Target, UPF0102 protein DCS79_03480 from Gammaproteobacteria (possibly a single domain of it): MTRETAVATGRRFEALAADYLKVRGCRIAGQNFRCKAGEIDLIVTDAESKLIFVEVRFRSSNRFGGASASVTAHKQRRLRNSAKYYLLTHSEFKTHFCRFDVVALSTNRQTNEIDVNWIKAAFV

Starting design, a minibinder of 64 residues: MNKDEPFTKEQLKVLKKYKKAYTKAAKTGDTDEMKKLIDELSKLGIPADNLNYIYMDLIEKENQ

Predicted structure:
Amino acid sequence: MTRETAVATGRRFEALAADYLKVRGCRIAGQNFRCKAGEIDLIVTDAESKLIFVEVRFRSSNRFGGASASVTAHKQRRLRNSAKYYLLTHSEFKTHFCRFDVVALSTNRQTNEIDVNWIKAAFV
Amino acid sequence: MNKDEPFTKEQLKVLKKYKKAYTKAAKTGDTDEMKKLIDELSKLGIPADNLNYIYMDLIEKENQ
């Protein structure tokens, strides 16, 4: 997989993130959830029954430092509002501990492989 | 939820403790204090099955 191909499809990076999380004990509860307030890339449960809303980020390895894994205040607001909609329509999760994570993917310049950084509790 | 009277002073006091406990649980996995505060909030009129929604809404208002 070339860097250009990896950048061309955000759906592909979401699939890589989903596979990464499944190998680490998560189960997919939702993918590409969309509502009036916005969208959530992945929604998973972990082995401890936490409900985790995941933002998938991809950065090009072209630039020094790459994109930060931090999520802007505006995006955080949209994610929280979208999570509220998800909880209203999925009563089975209403009392689960909820957490917002980032899965950041980047191309390793030296190997051309995708590096994955799972940032737990990226914001509240 | 009452839009004209969001939270009492006692509810807000416990919600602030809950915010701290939530952060600790997220970082460490230790949910003991958060679970105790969920029970306390329920007794103050904030039931557990609405708490995630109320917490997220409270955080949004604090960030405005």

The site on the target includes the helical residues R77, R80, A83, K84, L87, L88, F93 and K94, the strand residues C98, R99 and F100, and the loop residues T95, H96, F97, A121 and V124. It thus mixes basic side chains with nonpolar ones. All structures here are computed, and every effect on binding is a prediction drawn from them, not a measurement.

Each trial makes one mutation in the binder and is compared with the parent sequence, meaning the best design so far. The first parent is the starting design, which has no reliable placement on the target.

Trial 1 is D57N, which exchanges an acid in the binder's third helix for an amide of similar size. With the parent's position uncertain, D57 has no known partners. Predicted affinity falls, and the mutation is dropped. The variant cannot be placed reliably either. Losing a negative charge could be costly against a basic site, but that is an inference from general chemistry.

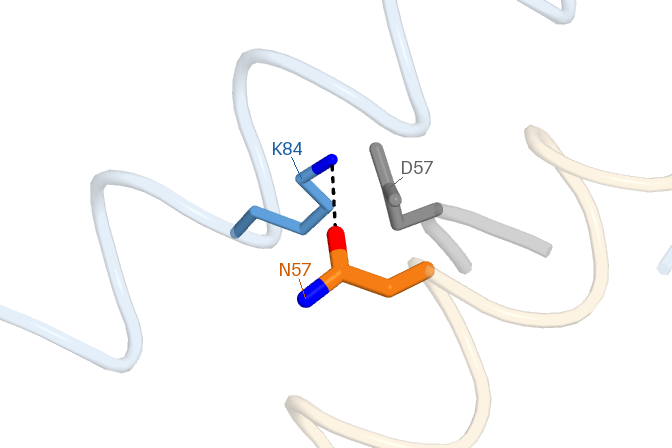
D57N near target K84, with the old side chain in gray, the new one in orange and the target in blue. These views use one predicted model apiece and draw its polar contacts as dashes; the text counts only contacts that most of the models share.

Trial 2, E60A, trims another acid in the same helix, also without assigned contacts, to a methyl group. This is predicted to impair binding. The binder's position remains uncertain, so no particular lost interaction can be blamed.

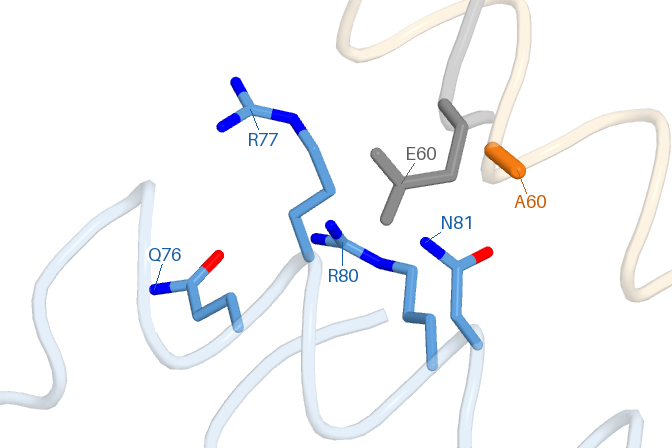
E60A with target Q76, R77, R80 and N81.

Trial 3 returns to D57 with D57E, which keeps the charge and adds one methylene. Predicted affinity is about the same, and the parent stays. There are still no dependable contacts, although comparison with D57N suggests that charge matters more than length here.

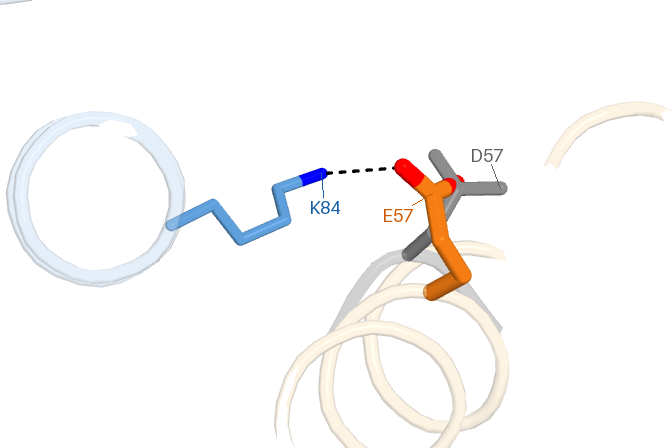
D57E with target K84.

In trial 4, E60M replaces the acid with a long, flexible, nonpolar side chain. The modelled interaction gets weaker. The complex is again too uncertain to interpret, but restoring length evidently does not rescue what alanine loses.

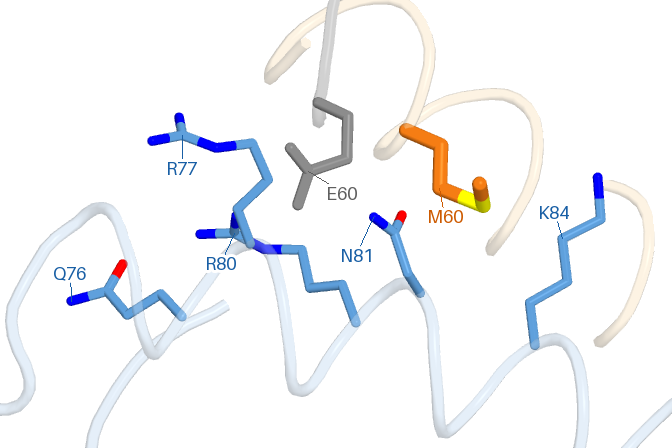
E60M with target Q76, R77, R80, N81 and K84.

Trial 5 puts a short, branched side chain at that position with E60V. It is expected to leave affinity roughly unchanged and is not kept. Valine removes the charge just as alanine and methionine do, so charge alone cannot account for all three results. Without a reliable structure, the difference stays unexplained.

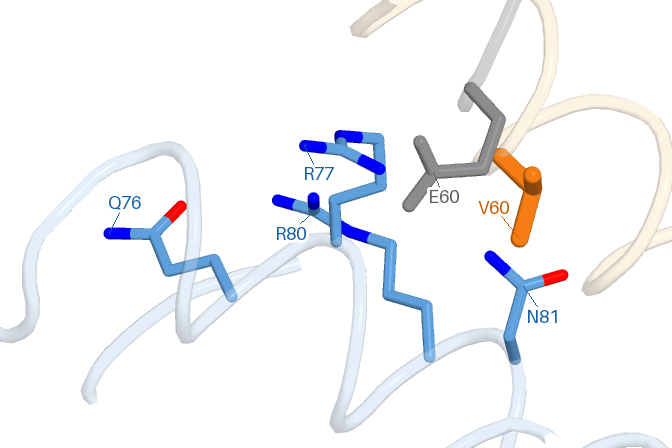
E60V with target Q76, R77, R80 and N81.

Trial 6, D49R, reverses a charge earlier in the third helix, where D49 has no established partner. The modelled interaction is about as strong as before, and the parent stands. R49 only grazes target K94 and T95, perhaps too lightly to matter.

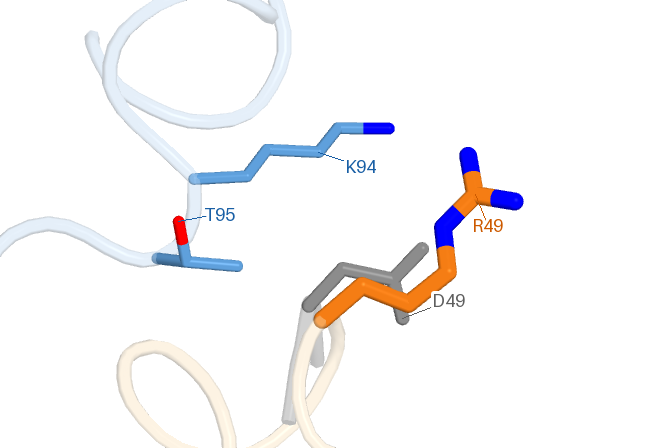
D49R with target K94 and T95.

Trial 7 moves to the binder's first helix. Y22I replaces a tyrosine, whose contacts are likewise undefined, with a branched aliphatic residue. The mutation is expected to reduce affinity. No trustworthy arrangement of the two chains emerges to show why.

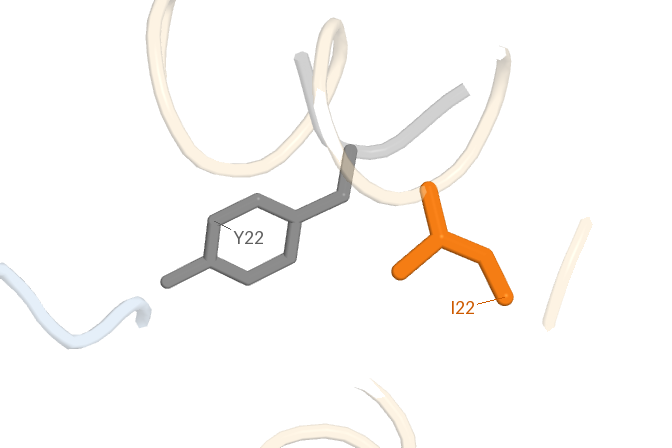
Y22I, with the old binder overlaid on the new pose and no target residue close enough to draw.

Trial 8, Y22F, keeps the ring of that tyrosine and removes only its hydroxyl. Predicted affinity falls here too, and the binder still has no settled position. The hydroxyl may contribute something, since a bare ring does not stand in for tyrosine in this parent.

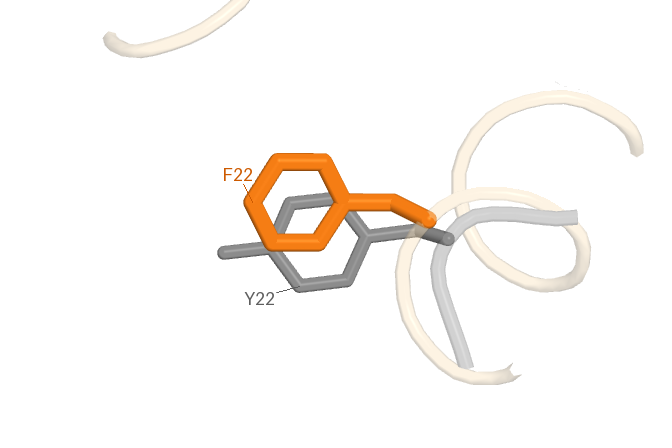
Y22F, with the old binder overlaid on the new pose and no target residue within drawing range.

Trial 9 is Y55E, which turns an aromatic residue of the third helix, with no known target contacts, into an acid. It is predicted to destabilize the complex, and it is discarded. The variant offers no dependable contacts to explain this, but it does show that extra negative charge is not automatically favored against a basic site.

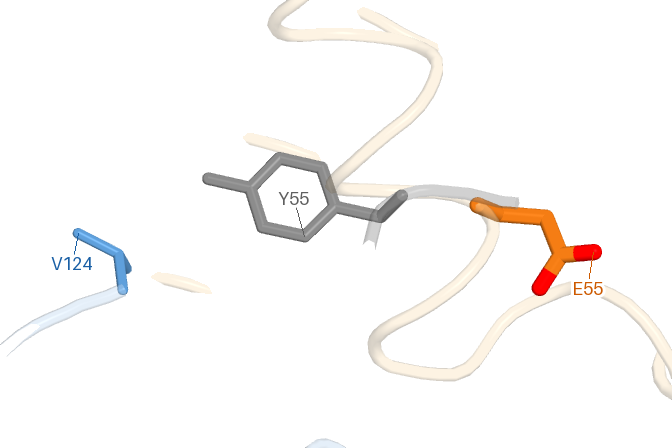
Y55E with target V124.

Trial 10, A48H, places an imidazole ring in the third helix where there was a methyl group with no assigned partner. Predicted affinity rises, and A48H enters the parent sequence. The binder now has a credible position, in which H48 rests against target T95 and hydrogen bonds to its backbone. Histidine offers both reach and polar atoms that alanine lacks, which plausibly helps it engage this loop. From here, mutations can be read against a defined interface.

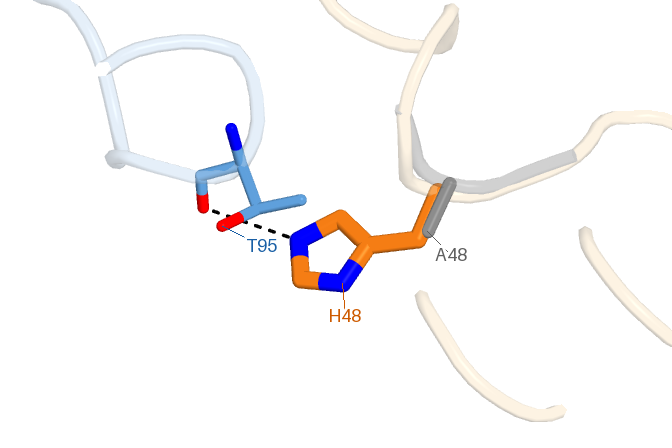
A48H with target T95.

Trial 11 is M56T. In the new parent, M56 extends from the third helix to lie against target A83, K84, C98 and F100, touching both helix and strand. The modelled interaction gets much weaker, and the binder can no longer be placed reliably. Threonine is short, polar and branched close to the backbone, so it probably cannot fill the space that methionine occupies. Its lower helix propensity may add to the cost.

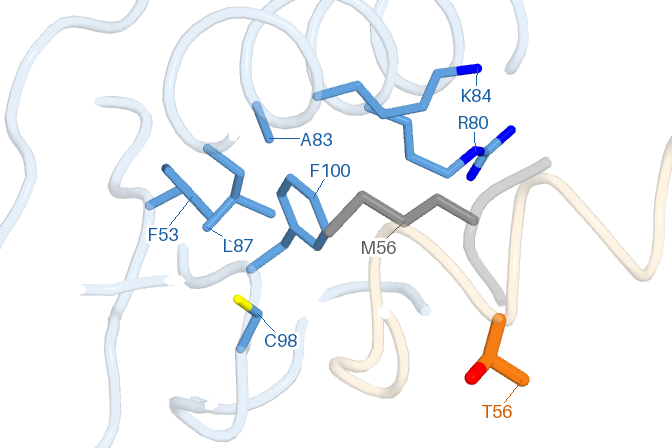
M56T overlaid on the earlier design's pose, with target residues including A83, K84, C98 and F100.

Trial 12, N52M, alters the residue one helical turn earlier. N52 hydrogen bonds to the backbone of target K94 and H96 and also touches C98. The mutation is predicted to impair binding, so asparagine stays. M52 keeps the C98 contact but makes neither hydrogen bond, and binder M56 loses its own contact with C98. The likely lesson is that exposed backbone groups need a polar partner, a role that a nonpolar side chain cannot fill.

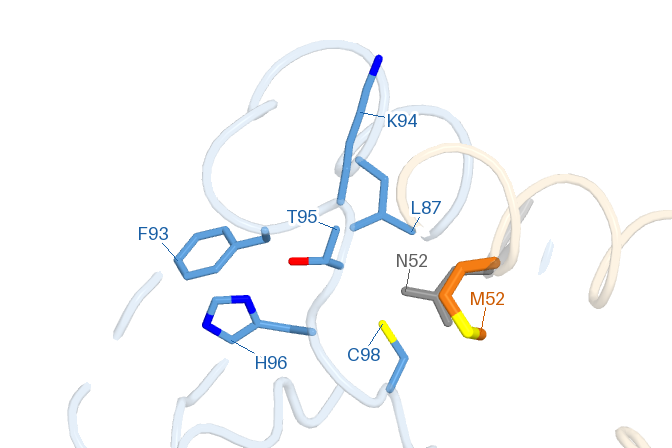
N52M with target L87, F93, K94, T95, H96 and C98.

Trial 13 enlarges the ring at position 22 with Y22W. In this parent, Y22 sits against target F97, C98 and V124 and hydrogen bonds to the backbone of C98. Predicted affinity falls sharply, and the mutation is rejected. The complex loses its defined arrangement, leaving no new contacts to inspect. One possibility is that the broad, rigid indole fits poorly in the space available.

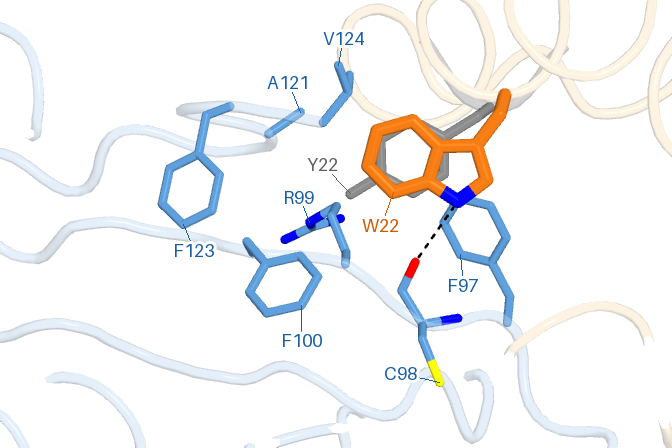
Y22W with target residues including F97, C98, R99 and V124.

Trial 14 is Y53F, which removes the hydroxyl from a third-helix tyrosine lying against target K84 and L88. This is predicted to stabilize the complex greatly, and Y53F joins A48H in the parent sequence. F53 keeps both contacts and adds target L87 and K94, while binder M56 gains a contact with R80. Leucines and the hydrocarbon stems of lysines make a largely nonpolar surface, and the ring probably settles against it better without a hydroxyl that needs water or a partner. H48 loses its hydrogen bond to T95 in the process, so the predicted gain does not depend on that bond.

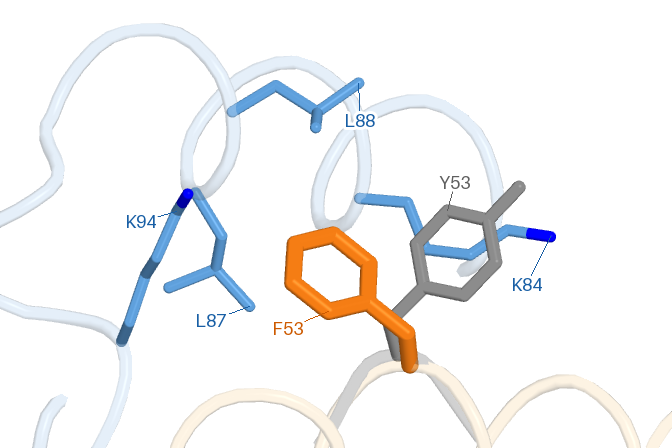
Y53F with target K84, L87, L88 and K94.

Trial 15, E60K, reverses the charge at position 60, whose surroundings are now defined. E60 lies against target R77 and forms salt bridges with both R77 and R80. The mutation is expected to reduce affinity severely, and no reliable placement survives. Lysine removes the salt bridges and would bring a positive charge up to two arginines, so repulsion is a likely cause. That would also fit the milder results with uncharged residues, though those come from a different parent.

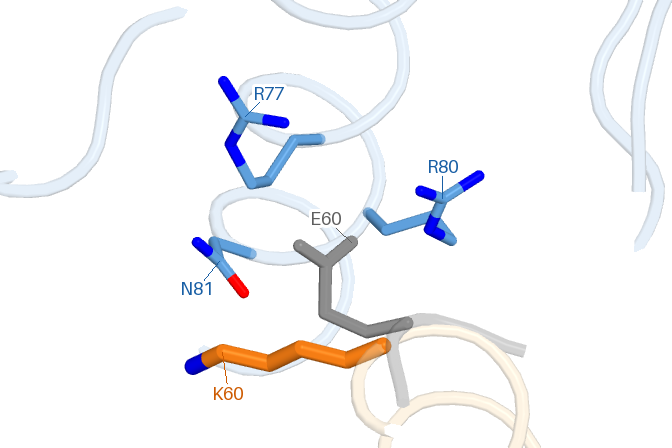
E60K with target R77, R80 and N81.

Trial 16, E60D, shortens the same arginine-bridging acid by one methylene. Predicted binding holds about level, and the parent keeps E60. D60 retains the salt bridge with target R80 but no longer reaches R77, while binder Y22 picks up a packing contact with C98. One salt bridge appears to serve about as well as two here, although the added contact elsewhere may compensate in part.

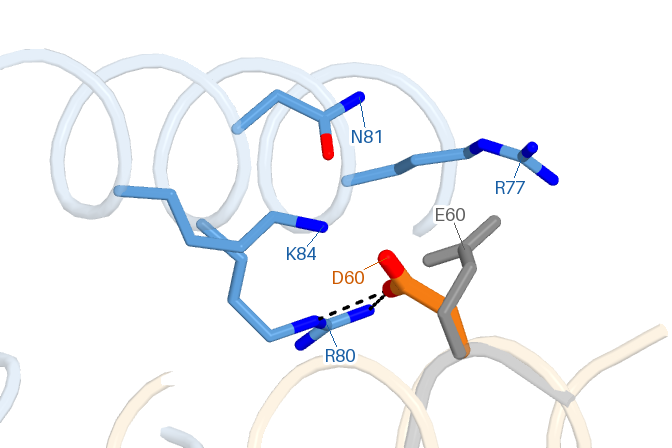
E60D with target R77, R80, N81 and K84.

Trial 17 is F53R, which puts a flexible, charged side chain in place of the ring that touches target K84, L87, L88 and K94. The modelled interaction gets weaker, and phenylalanine is retained. Of those four partners, R53 keeps only K84, and a new contact between binder T23 and target V124 does not make up the difference. As with tyrosine, a polar tip seems less suited to this leucine patch, and the nearby lysines may also repel the arginine.

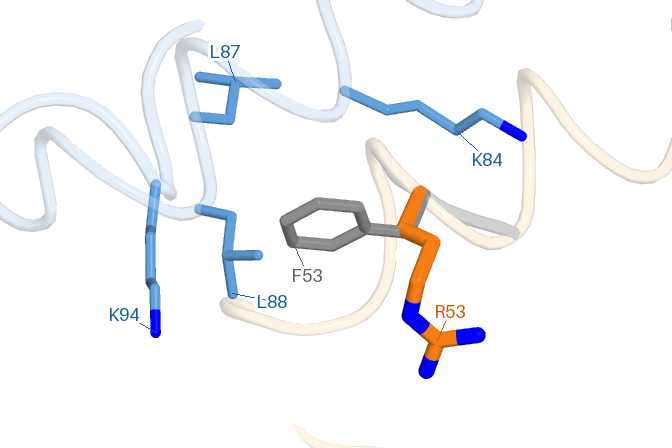
F53R with target K84, L87, L88 and K94.

Trial 18 makes the same kind of exchange in the first helix with Y22R. Here Y22 lies against target F97 and hydrogen bonds to the backbone of C98. The mutation is predicted to improve binding and is carried forward. R22 keeps the F97 contact and gives up the hydrogen bond, so the contacts alone do not explain the gain. Arginine can lie favorably against an aromatic ring, and it is more flexible than isoleucine, phenylalanine or tryptophan, which may help. Those residues were tried in earlier parents, however, so the comparison is loose.

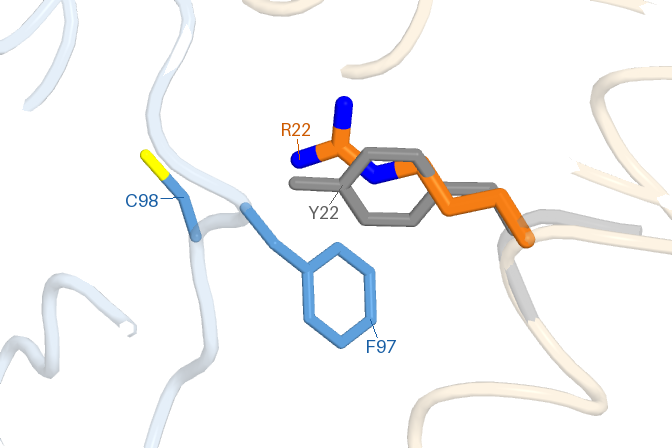
Y22R with target F97 and C98.

The best design overall carries A48H, Y53F and Y22R. It is predicted to bind far better than the starting design, and its modelled interface is well defined.

Final sequence: MNKDEPFTKEQLKVLKKYKKARTKAAKTGDTDEMKKLIDELSKLGIPHDNLNFIYMDLIEKENQ

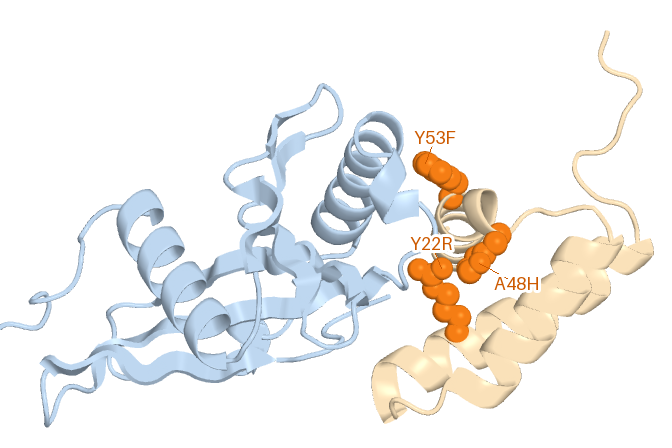
The whole final complex, with the target in pale blue, the binder in pale orange and the mutated side chains as orange spheres.

Against this target, the predictions favor a binder whose third helix carries most of the interface around a nonpolar center. Position 53 does best with a plain aromatic ring against target K84, L87 and L88. Position 56 favors the long methionine, which in the final model touches target R80, A83, K84 and F100. Binder I59 extends this packing to target R80 and V124, although it is not tested by mutation.

Polar residues flank that center. At the target's loop, the predictions favor asparagine at 52 to bond with the backbone of K94 and H96, and histidine at 48 against T95. Along the target's basic helix they favor acids of either length, with binder D57 pairing with K84 and binder E60 with R77 and R80. On the first helix, arginine is the preferred residue at 22, where it joins binder A25 and M34 around target F97.

The changes to avoid, by these predictions, are above all lysine at 60, threonine at 56 and tryptophan at 22, followed by a polar or charged tip at 53 and a nonpolar replacement for N52. Charge has to be judged locally, since arginine is favored beside target F97 and disfavored beside the target's leucines and lysines.